# Minibinder variants against 4-oxalocrotonate tautomerase

The starting design is a 73-residue minibinder that lays its first and third helices against a helical surface of 4-oxalocrotonate tautomerase from Actinomycetes.

Target sequence: MPMWQIFAPEGAYDAADKRAFSNAITDVYADLAGLPRFYVVVVFEERPPGTIWVGGEPADNFVRVVIDHIARQLDTPELRDLTMEMMEATLEPFAKDRGFDWEIHIDETPLDLWRTQGLVPPPPESDEEKRWARDNAASPWQGEDADQLA

Starting binder: GMTVKDILQKAVNGELSVSDLENILAQAQRNLRERPDADEYVVISKAGDVEEMPKINLELLIRVLEKRLARMR

Structure prediction before any mutation:
Amino acid sequence: MPMWQIFAPEGAYDAADKRAFSNAITDVYADLAGLPRFYVVVVFEERPPGTIWVGGEPADNFVRVVIDHIARQLDTPELRDLTMEMMEATLEPFAKDRGFDWEIHIDETPLDLWRTQGLVPPPPESDEEKRWARDNAASPWQGEDADQLA
Amino acid sequence: GMTVKDILQKAVNGELSVSDLENILAQAQRNLRERPDADEYVVISKAGDVEEMPKINLELLIRVLEKRLARMR
């Protein structure tokens, strides 16, 4: 489940930009990784002038993207490299191409440290995850109860 | 047919030659240039056919392949 925090200067993105950027991010995960669309959360953290600092200097033309990937860990250097290329390609129309300086990184969180709507999310690639993707909604599933019996 | 994800995975894993990557990139760029408003795009490689894709996936593919090829200079 990807959580994107996008720290950007006030006015960097209008409502149409936020819609386009958020959908570009969501489309990558839904189309290329098969995630339920509702797993993708994008938060725009607009910052007043003088509140973003890089190298000890004010950075009023800087976009900082922090991503947390829950449950889909990147197990090999090759997969990590591909993922960073895809994330950069997704970001570039909204940062590099607009003349912003930018930086992006991914944190990873284990599956068992995640809840949505009070539910334990199903394993990656499971039939239950595919159902959640088809429904674009979380709903109870059998393995959740079984995991709690131990 | 191979998905865009499958093509990108093969590229990262070194399973596509420089010539394969160049051919895929050239097709993608040509399709976008010649038909910028198409509903769907197709790119074909010797590694396998790539399924029809929307413009945003074609644009993603182009950017990723450009990054890959730039590292090979």

On binder helix 1, Val4, Leu8 and Val12 meet a largely hydrophobic patch that includes target Leu32, Leu82 and Met86. Helix 3 sets Leu60 and Val64 against the same methionine, while Arg63, Lys67, Arg68 and Arg71 pair with acidic target residues from Asp81 to Asp97.

All structures and effects here are computed predictions, and real binding may differ. Each candidate applies swaps to the parent, the best binder so far. Swapped residues are always the binder's.

## Leu60 to Phe, Lys67 to Ile

Leu60 rests on target Met86 and Ala89, and Lys67 lies against Glu85 while forming salt bridges to Glu88 and Glu92. The swaps are predicted to be harmless but bring no gain, so the parent stays. The binder shifts pose, with Phe60 on target Leu32, Leu79, Leu82 and Met86, and Ile67 on Ala89.

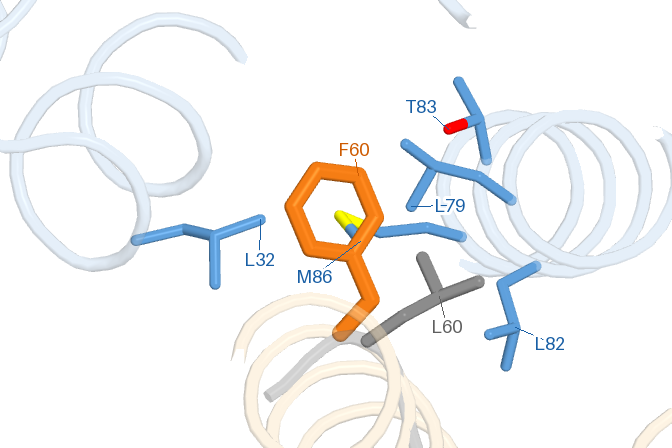
Leu60 to Phe near target Leu32, Leu79, Leu82 and Met86, with the old binder laid onto the new pose (old side chain gray, new orange, target blue). Each close-up shows one of several predicted models, with close polar atoms joined by dashes; the description keeps to bonds found in a majority of the models.

## Val12 to Phe, Arg63 to Lys

Val12 touches target Glu78 and Leu82, while Arg63 lies over Ala89 and Pro93 and pairs with Glu92 and Asp97. This combination is predicted to be harmful. No reliable pose emerges: the ring may be too bulky, or lysine may be a poor substitute for arginine's broad charged group.

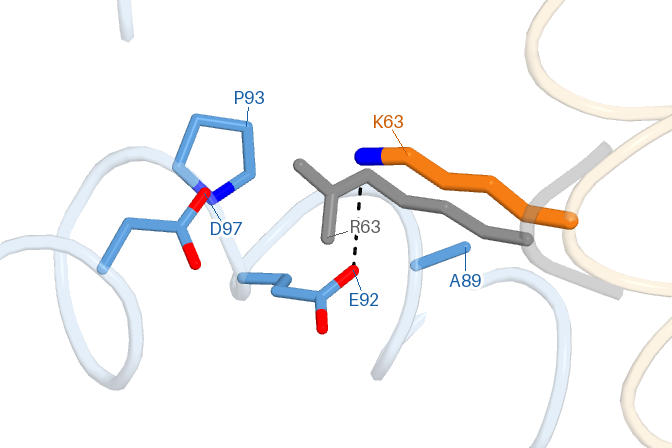
Arg63 to Lys, with target Ala89, Glu92, Pro93 and Asp97.

## Lys5 to Val, Leu60 to Tyr, Lys67 to Arg, Arg71 to Asn

Lys5 grazes target Leu32, and Leu60 covers Met86 and Ala89. Lys67 pairs with target Glu88 and Glu92, and Arg71 with Asp81 and Glu85. Together the swaps are predicted to be very harmful. The binder cannot be placed confidently, perhaps because a charge is lost or tyrosine's hydroxyl is buried.

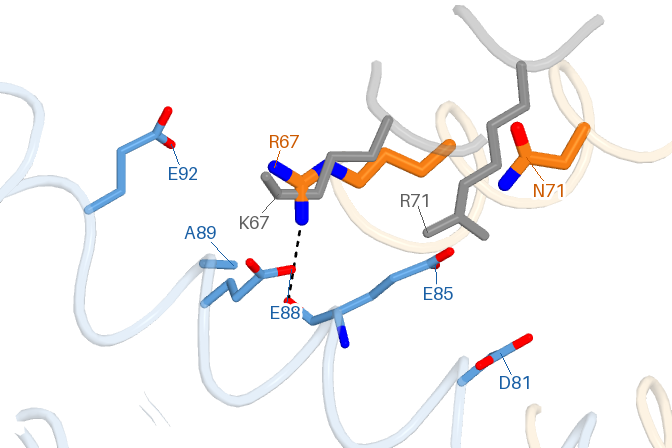
Lys67 to Arg and Arg71 to Asn, with target Asp81, Glu85, Glu88 and Glu92.

## Val4 to Leu, Arg68 to His

Val4 contacts target Leu32, and Arg68 bridges to Asp81 and Glu85. The prediction is a harmless change with no advantage, and the parent is kept. Leu4 has no steady partner, and binder Ile56 leaves target Ala24. His68 leans on target Glu85 and hydrogen-bonds to it, which may partly replace the salt bridges.

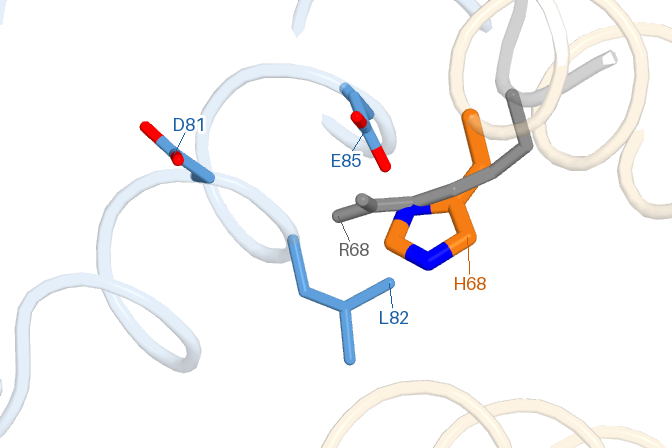
Arg68 to His beside target Asp81, Leu82 and Glu85.

## Arg68 to Phe

The arginine paired with target Asp81 and Glu85 now changes alone. The swap is predicted to be harmful. The pose becomes uncertain, plausibly because phenylalanine offers those carboxylates neither charge nor a hydrogen bond.

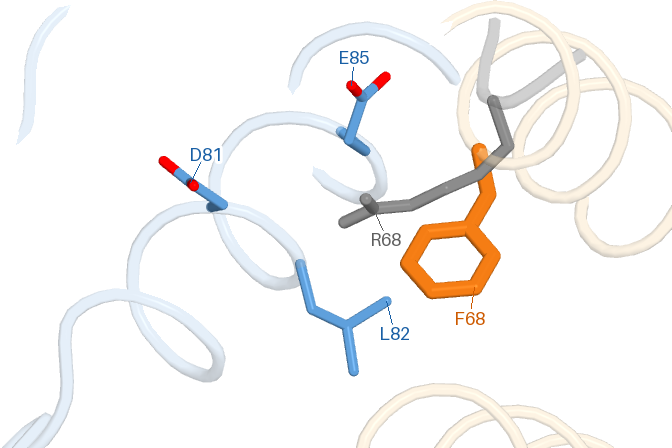
Arg68 to Phe beside target Asp81, Leu82 and Glu85.

## Arg63 to Leu, Arg68 to Glu

In the parent, Arg63 pairs with target Glu92 and Asp97, and Arg68 with Asp81 and Glu85. Replacing both is predicted to be severely harmful. No dependable pose remains, probably because the binder loses positive charge and gains negative charge opposite an acidic helix.

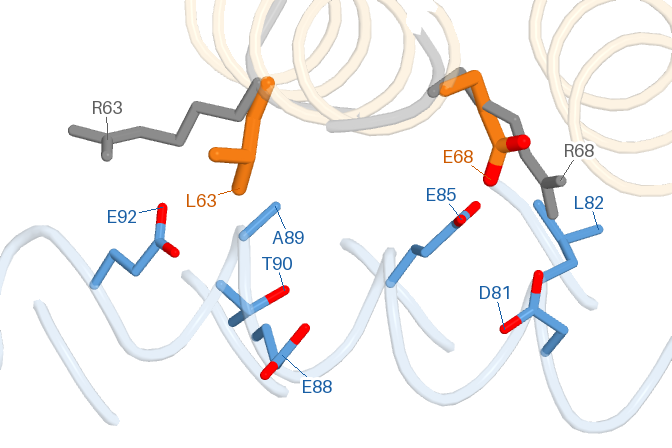
Arg63 to Leu and Arg68 to Glu, laid onto the parent's pose near target Asp81, Glu85, Ala89 and Glu92.

## Arg71 to Asp

Near the end of helix 3, Arg71 forms salt bridges with target Asp81 and Glu85. Reversing its charge is predicted to be very harmful. The binder has no clear placement, consistent with repulsion between acids.

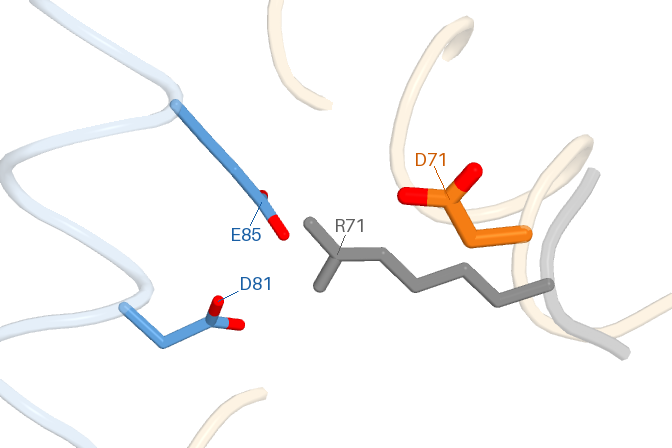
Arg71 to Asp, with target Asp81 and Glu85.

## Ala11 to Met, Lys67 to Ile

Ala11, on helix 1, has no steady target contact, while Lys67 touches target Glu85 and bridges to Glu88 and Glu92. The pair is predicted to be helpful, and this candidate becomes the parent.

Met11 reaches target Leu82, and Ile67 sits on Glu85, Glu88 and Ala89. Binder Arg71 trades target Asp81 for Glu88, and Arg63 settles against Glu92. Binder Val12 and Ile56 lose target Glu78 and Ala24, respectively. Added nonpolar contact may explain the gain, though neither swap can be credited alone.

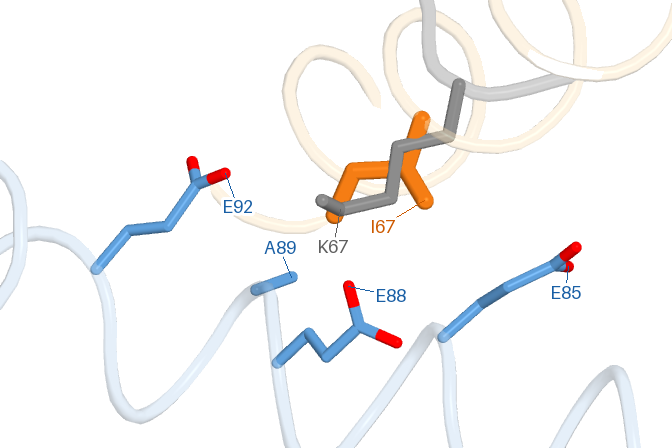
Lys67 to Ile among target Glu85, Glu88, Ala89 and Glu92.

## Leu8 to Val, Arg68 to Leu

Leu8 lies on target Leu82 and Met86, and Arg68 pairs with Glu85. These swaps are predicted to be highly harmful. The pose is unreliable: valine may fall short of the hydrophobic patch, and leucine cannot form a salt bridge.

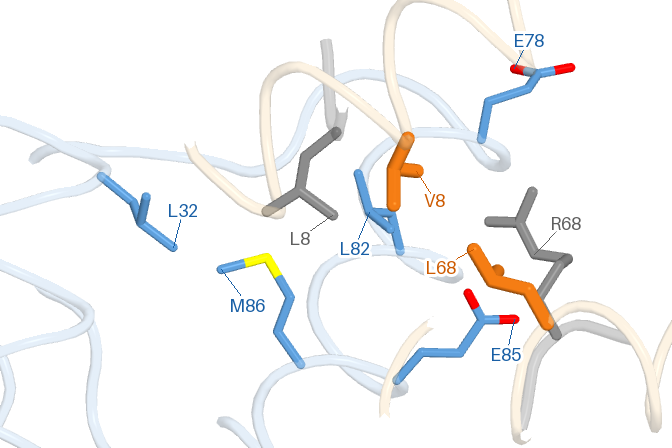
Leu8 to Val and Arg68 to Leu, laid onto the parent's pose near target Leu32, Leu82, Glu85 and Met86.

## Val4 to Leu

Val4, early in helix 1, touches target Leu32. Lengthening it is predicted to be helpful, and the swap is carried forward. Leu4 meets the same residue, perhaps more snugly. Its earlier pairing with His68 brought no gain, so the benefit may have been masked there or may depend on the parent.

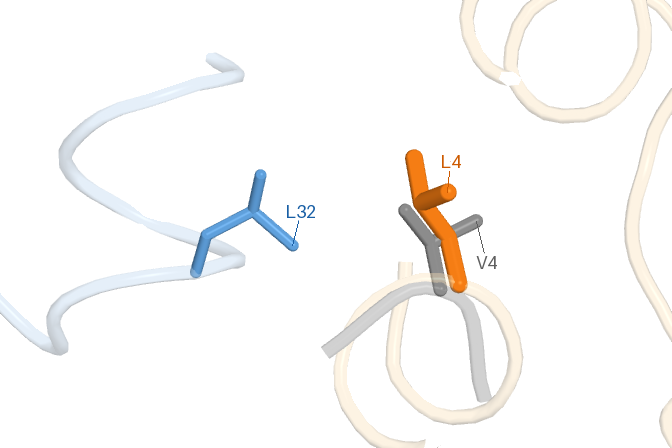
Val4 to Leu beside target Leu32.

## Ile67 to Ala, Arg71 to Met

Ile67 covers target Glu85, Glu88 and Ala89, and Arg71 pairs with those glutamates. The predicted effect is very harmful. With no trustworthy pose to inspect, lost packing and lost charge are both plausible causes.

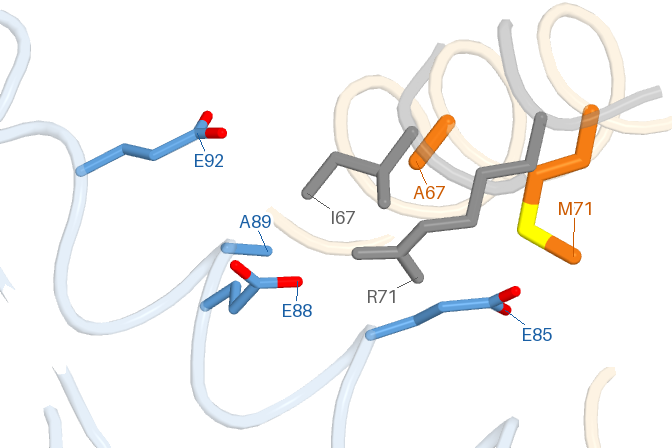
Ile67 to Ala and Arg71 to Met, with target Glu85, Glu88, Ala89 and Glu92.

## Val12 to Trp, Ile67 to Tyr

Val12 now rests on target Leu79 and Leu82, and Ile67 on Glu85, Glu88 and Ala89. Making both aromatic is predicted to be strongly harmful. The binder finds no convincing position, suggesting that at least one site lacks room for a large ring.

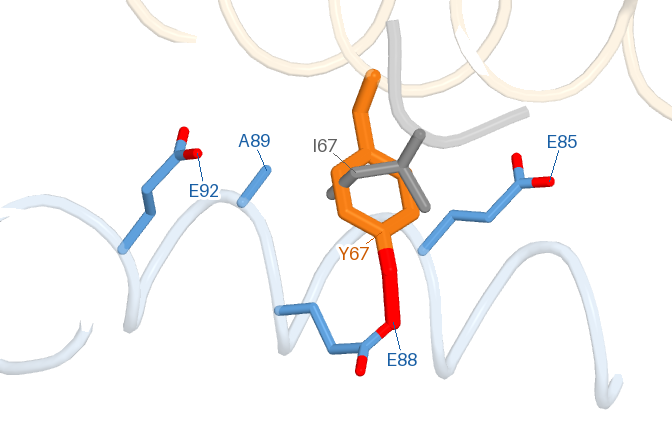
Ile67 to Tyr, with target Glu85, Glu88, Ala89 and Glu92.

## Ile67 to His

Here only the isoleucine over target Glu85, Glu88 and Ala89 changes. Histidine is predicted to be harmful. It touches target Glu88 and hydrogen-bonds to Glu92 but leaves Glu85 and Ala89, so the new bond apparently does not repay the lost packing.

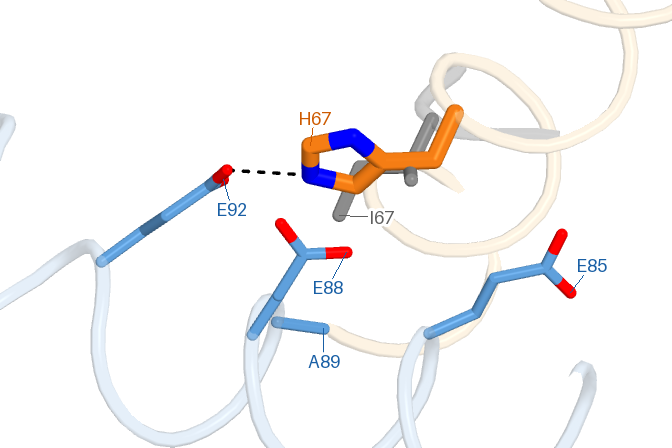
Ile67 to His, with target Glu85, Glu88, Ala89 and Glu92.

## Arg68 to Asn

Arg68 lies along target Glu85 and forms a salt bridge with it. This swap alone is predicted to be very harmful. The pose is left in doubt, likely because asparagine is uncharged and too short to hold the glutamate.

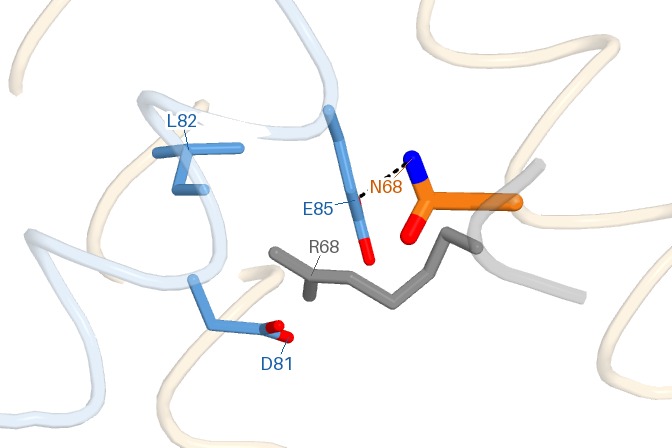
Arg68 to Asn beside target Asp81, Leu82 and Glu85.

## Val64 to Leu

Val64, midway along helix 3, contacts target Glu85 and Met86. Leucine is predicted to be harmless, though no better, and is not carried forward. It keeps those contacts and adds target Leu82, so an extra contact need not mean a better design.

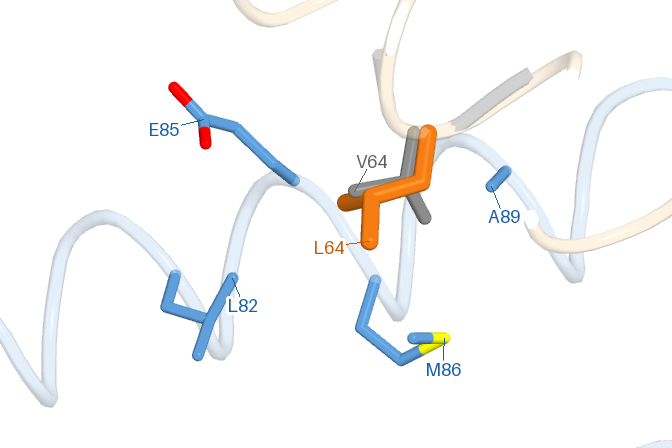
Val64 to Leu among target Leu82, Glu85, Met86 and Ala89.

## Leu60 to Met, Arg63 to Met, Val64 to Leu, Arg71 to Met

Leu60 and Val64 share target Met86. Arg63 pairs with target Glu92 and Asp97, and Arg71 with Glu85 and Glu88. The set is predicted to be severely harmful, leaving no reliable pose. Since Leu64 alone is tolerated, suspicion falls on the methionines, especially those replacing arginines.

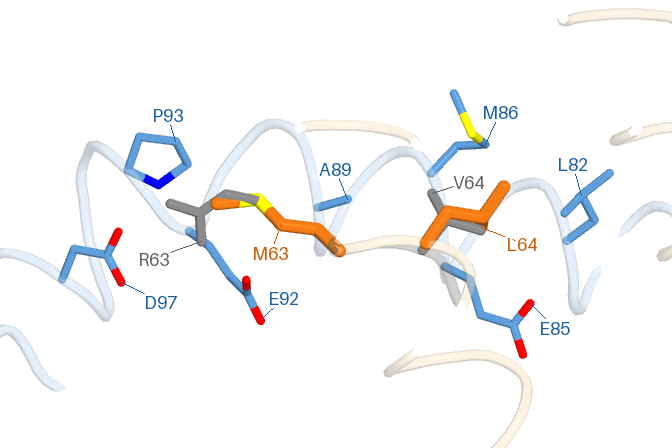
Arg63 to Met and Val64 to Leu, laid onto the parent's pose near target Glu85, Met86, Glu92 and Asp97.

## Lys5 to Met, Val12 to Asn

Lys5 leans on target Leu32, and Val12 on Leu79 and Leu82. Changing them is predicted to be harmful. Those contacts persist, and Asn12 hydrogen-bonds to the backbone of target Leu79. However, binder Leu8 loses target Leu32 and Met11 loses Leu82, suggesting that helix 1 sits less well.

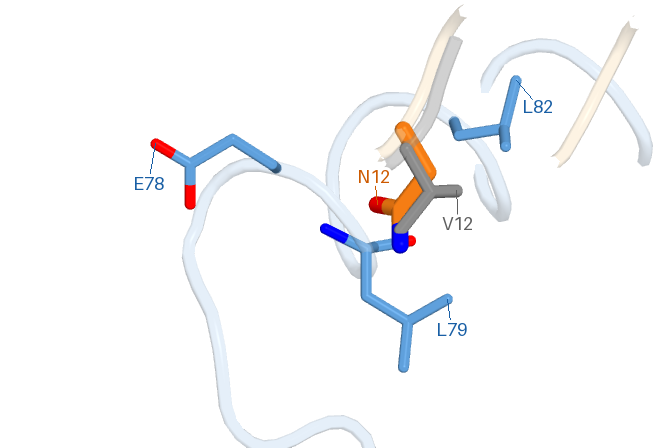
Val12 to Asn, with target Glu78, Leu79 and Leu82.

## Gly1 to Lys, Met11 to Leu, Val12 to Asn, Arg71 to Lys

Gly1 brushes target Leu32, Met11 and Val12 share Leu82, and Arg71 bridges to Glu85 and Glu88. The combined change is predicted to be very harmful. In a different pose, Lys1 has no steady partner, Leu11 skims target Glu85, Asn12 hydrogen-bonds to it, and Lys71 pairs with Glu92 and Asp97. Helix 1 seems to have slipped from its hydrophobic patch.

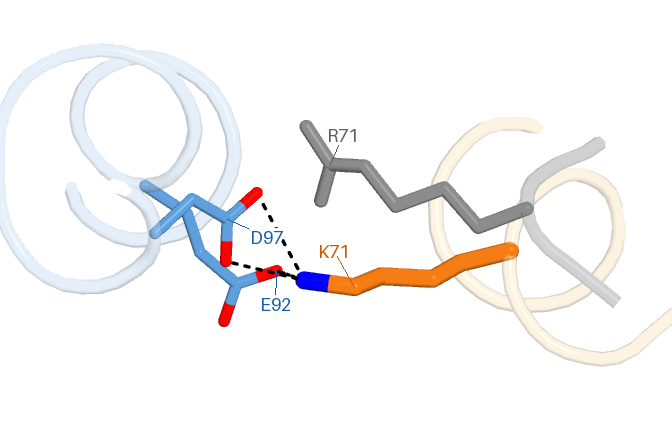
Arg71 to Lys near target Glu92 and Asp97, with the old binder laid onto the new pose.

## Arg35 to Ala, Glu40 to Ser, Glu51 to Phe, Ile56 to Lys

Arg35 and Glu40 lie in loops, Glu51 on strand 2 and Ile56 on helix 3, and none steadily touches the target in this parent. The swaps are predicted to be helpful, and all are kept. Only Lys56 gains a contact, a salt bridge to target Asp27. That is a plausible source of the gain, but the other swaps may contribute in ways contacts do not show.

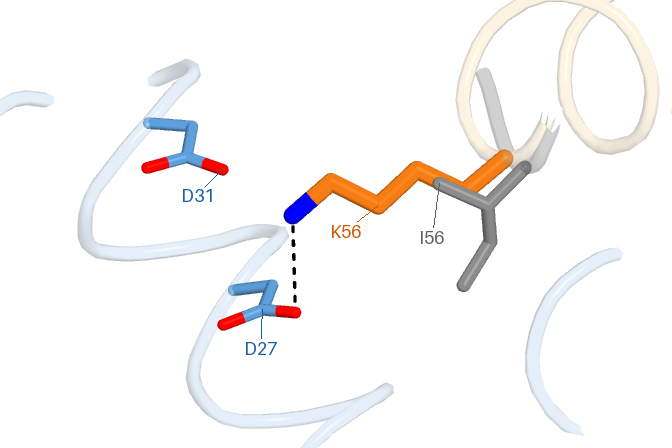
Ile56 to Lys, with target Asp27 and Asp31.

## The resulting design

The best design overall carries Val4 to Leu, Ala11 to Met, Arg35 to Ala, Glu40 to Ser, Glu51 to Phe, Ile56 to Lys and Lys67 to Ile. It is predicted to be far better than the start, and its interface is modelled with confidence.

Final binder: GMTLKDILQKMVNGELSVSDLENILAQAQRNLREAPDADSYVVISKAGDVFEMPKKNLELLIRVLEIRLARMR

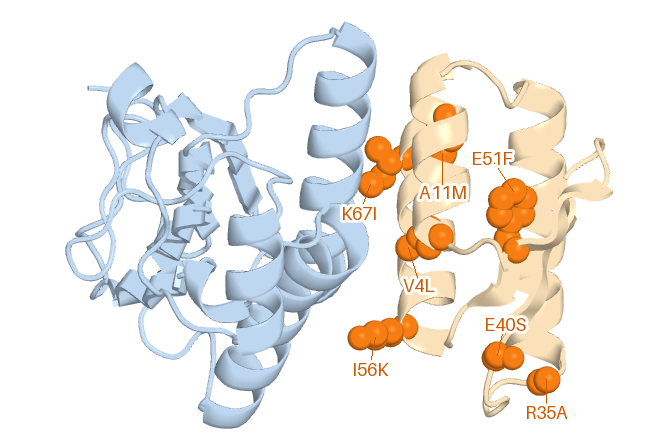
The whole final complex, with the target pale blue, the binder pale orange and side chains that differ from the start as orange spheres.

## What this target wants from a binder

On binder helix 1, the predictions favor nonpolar side chains: Leu4, Leu8, Met11 and Val12 cover target Leu32, Leu79, Leu82 and Met86. On helix 3, they favor Leu60, valine or leucine at 64, and Ile67, set around target Met86 and Ala89.

Around this core they favor long, positive side chains. Binder Arg63 pairs with target Glu92 and Asp97, Arg68 with Glu85, Arg71 with Glu88, and Lys56 with Asp27.

The predictions argue against placing acids opposite the target's acidic helix and against removing those arginines, the only tolerated case being His68 alongside Leu4. They also disfavor histidine at binder position 67. On evidence from combined swaps only, they discourage aromatic residues or asparagine at 12, valine at 8, and alanine or tyrosine at 67.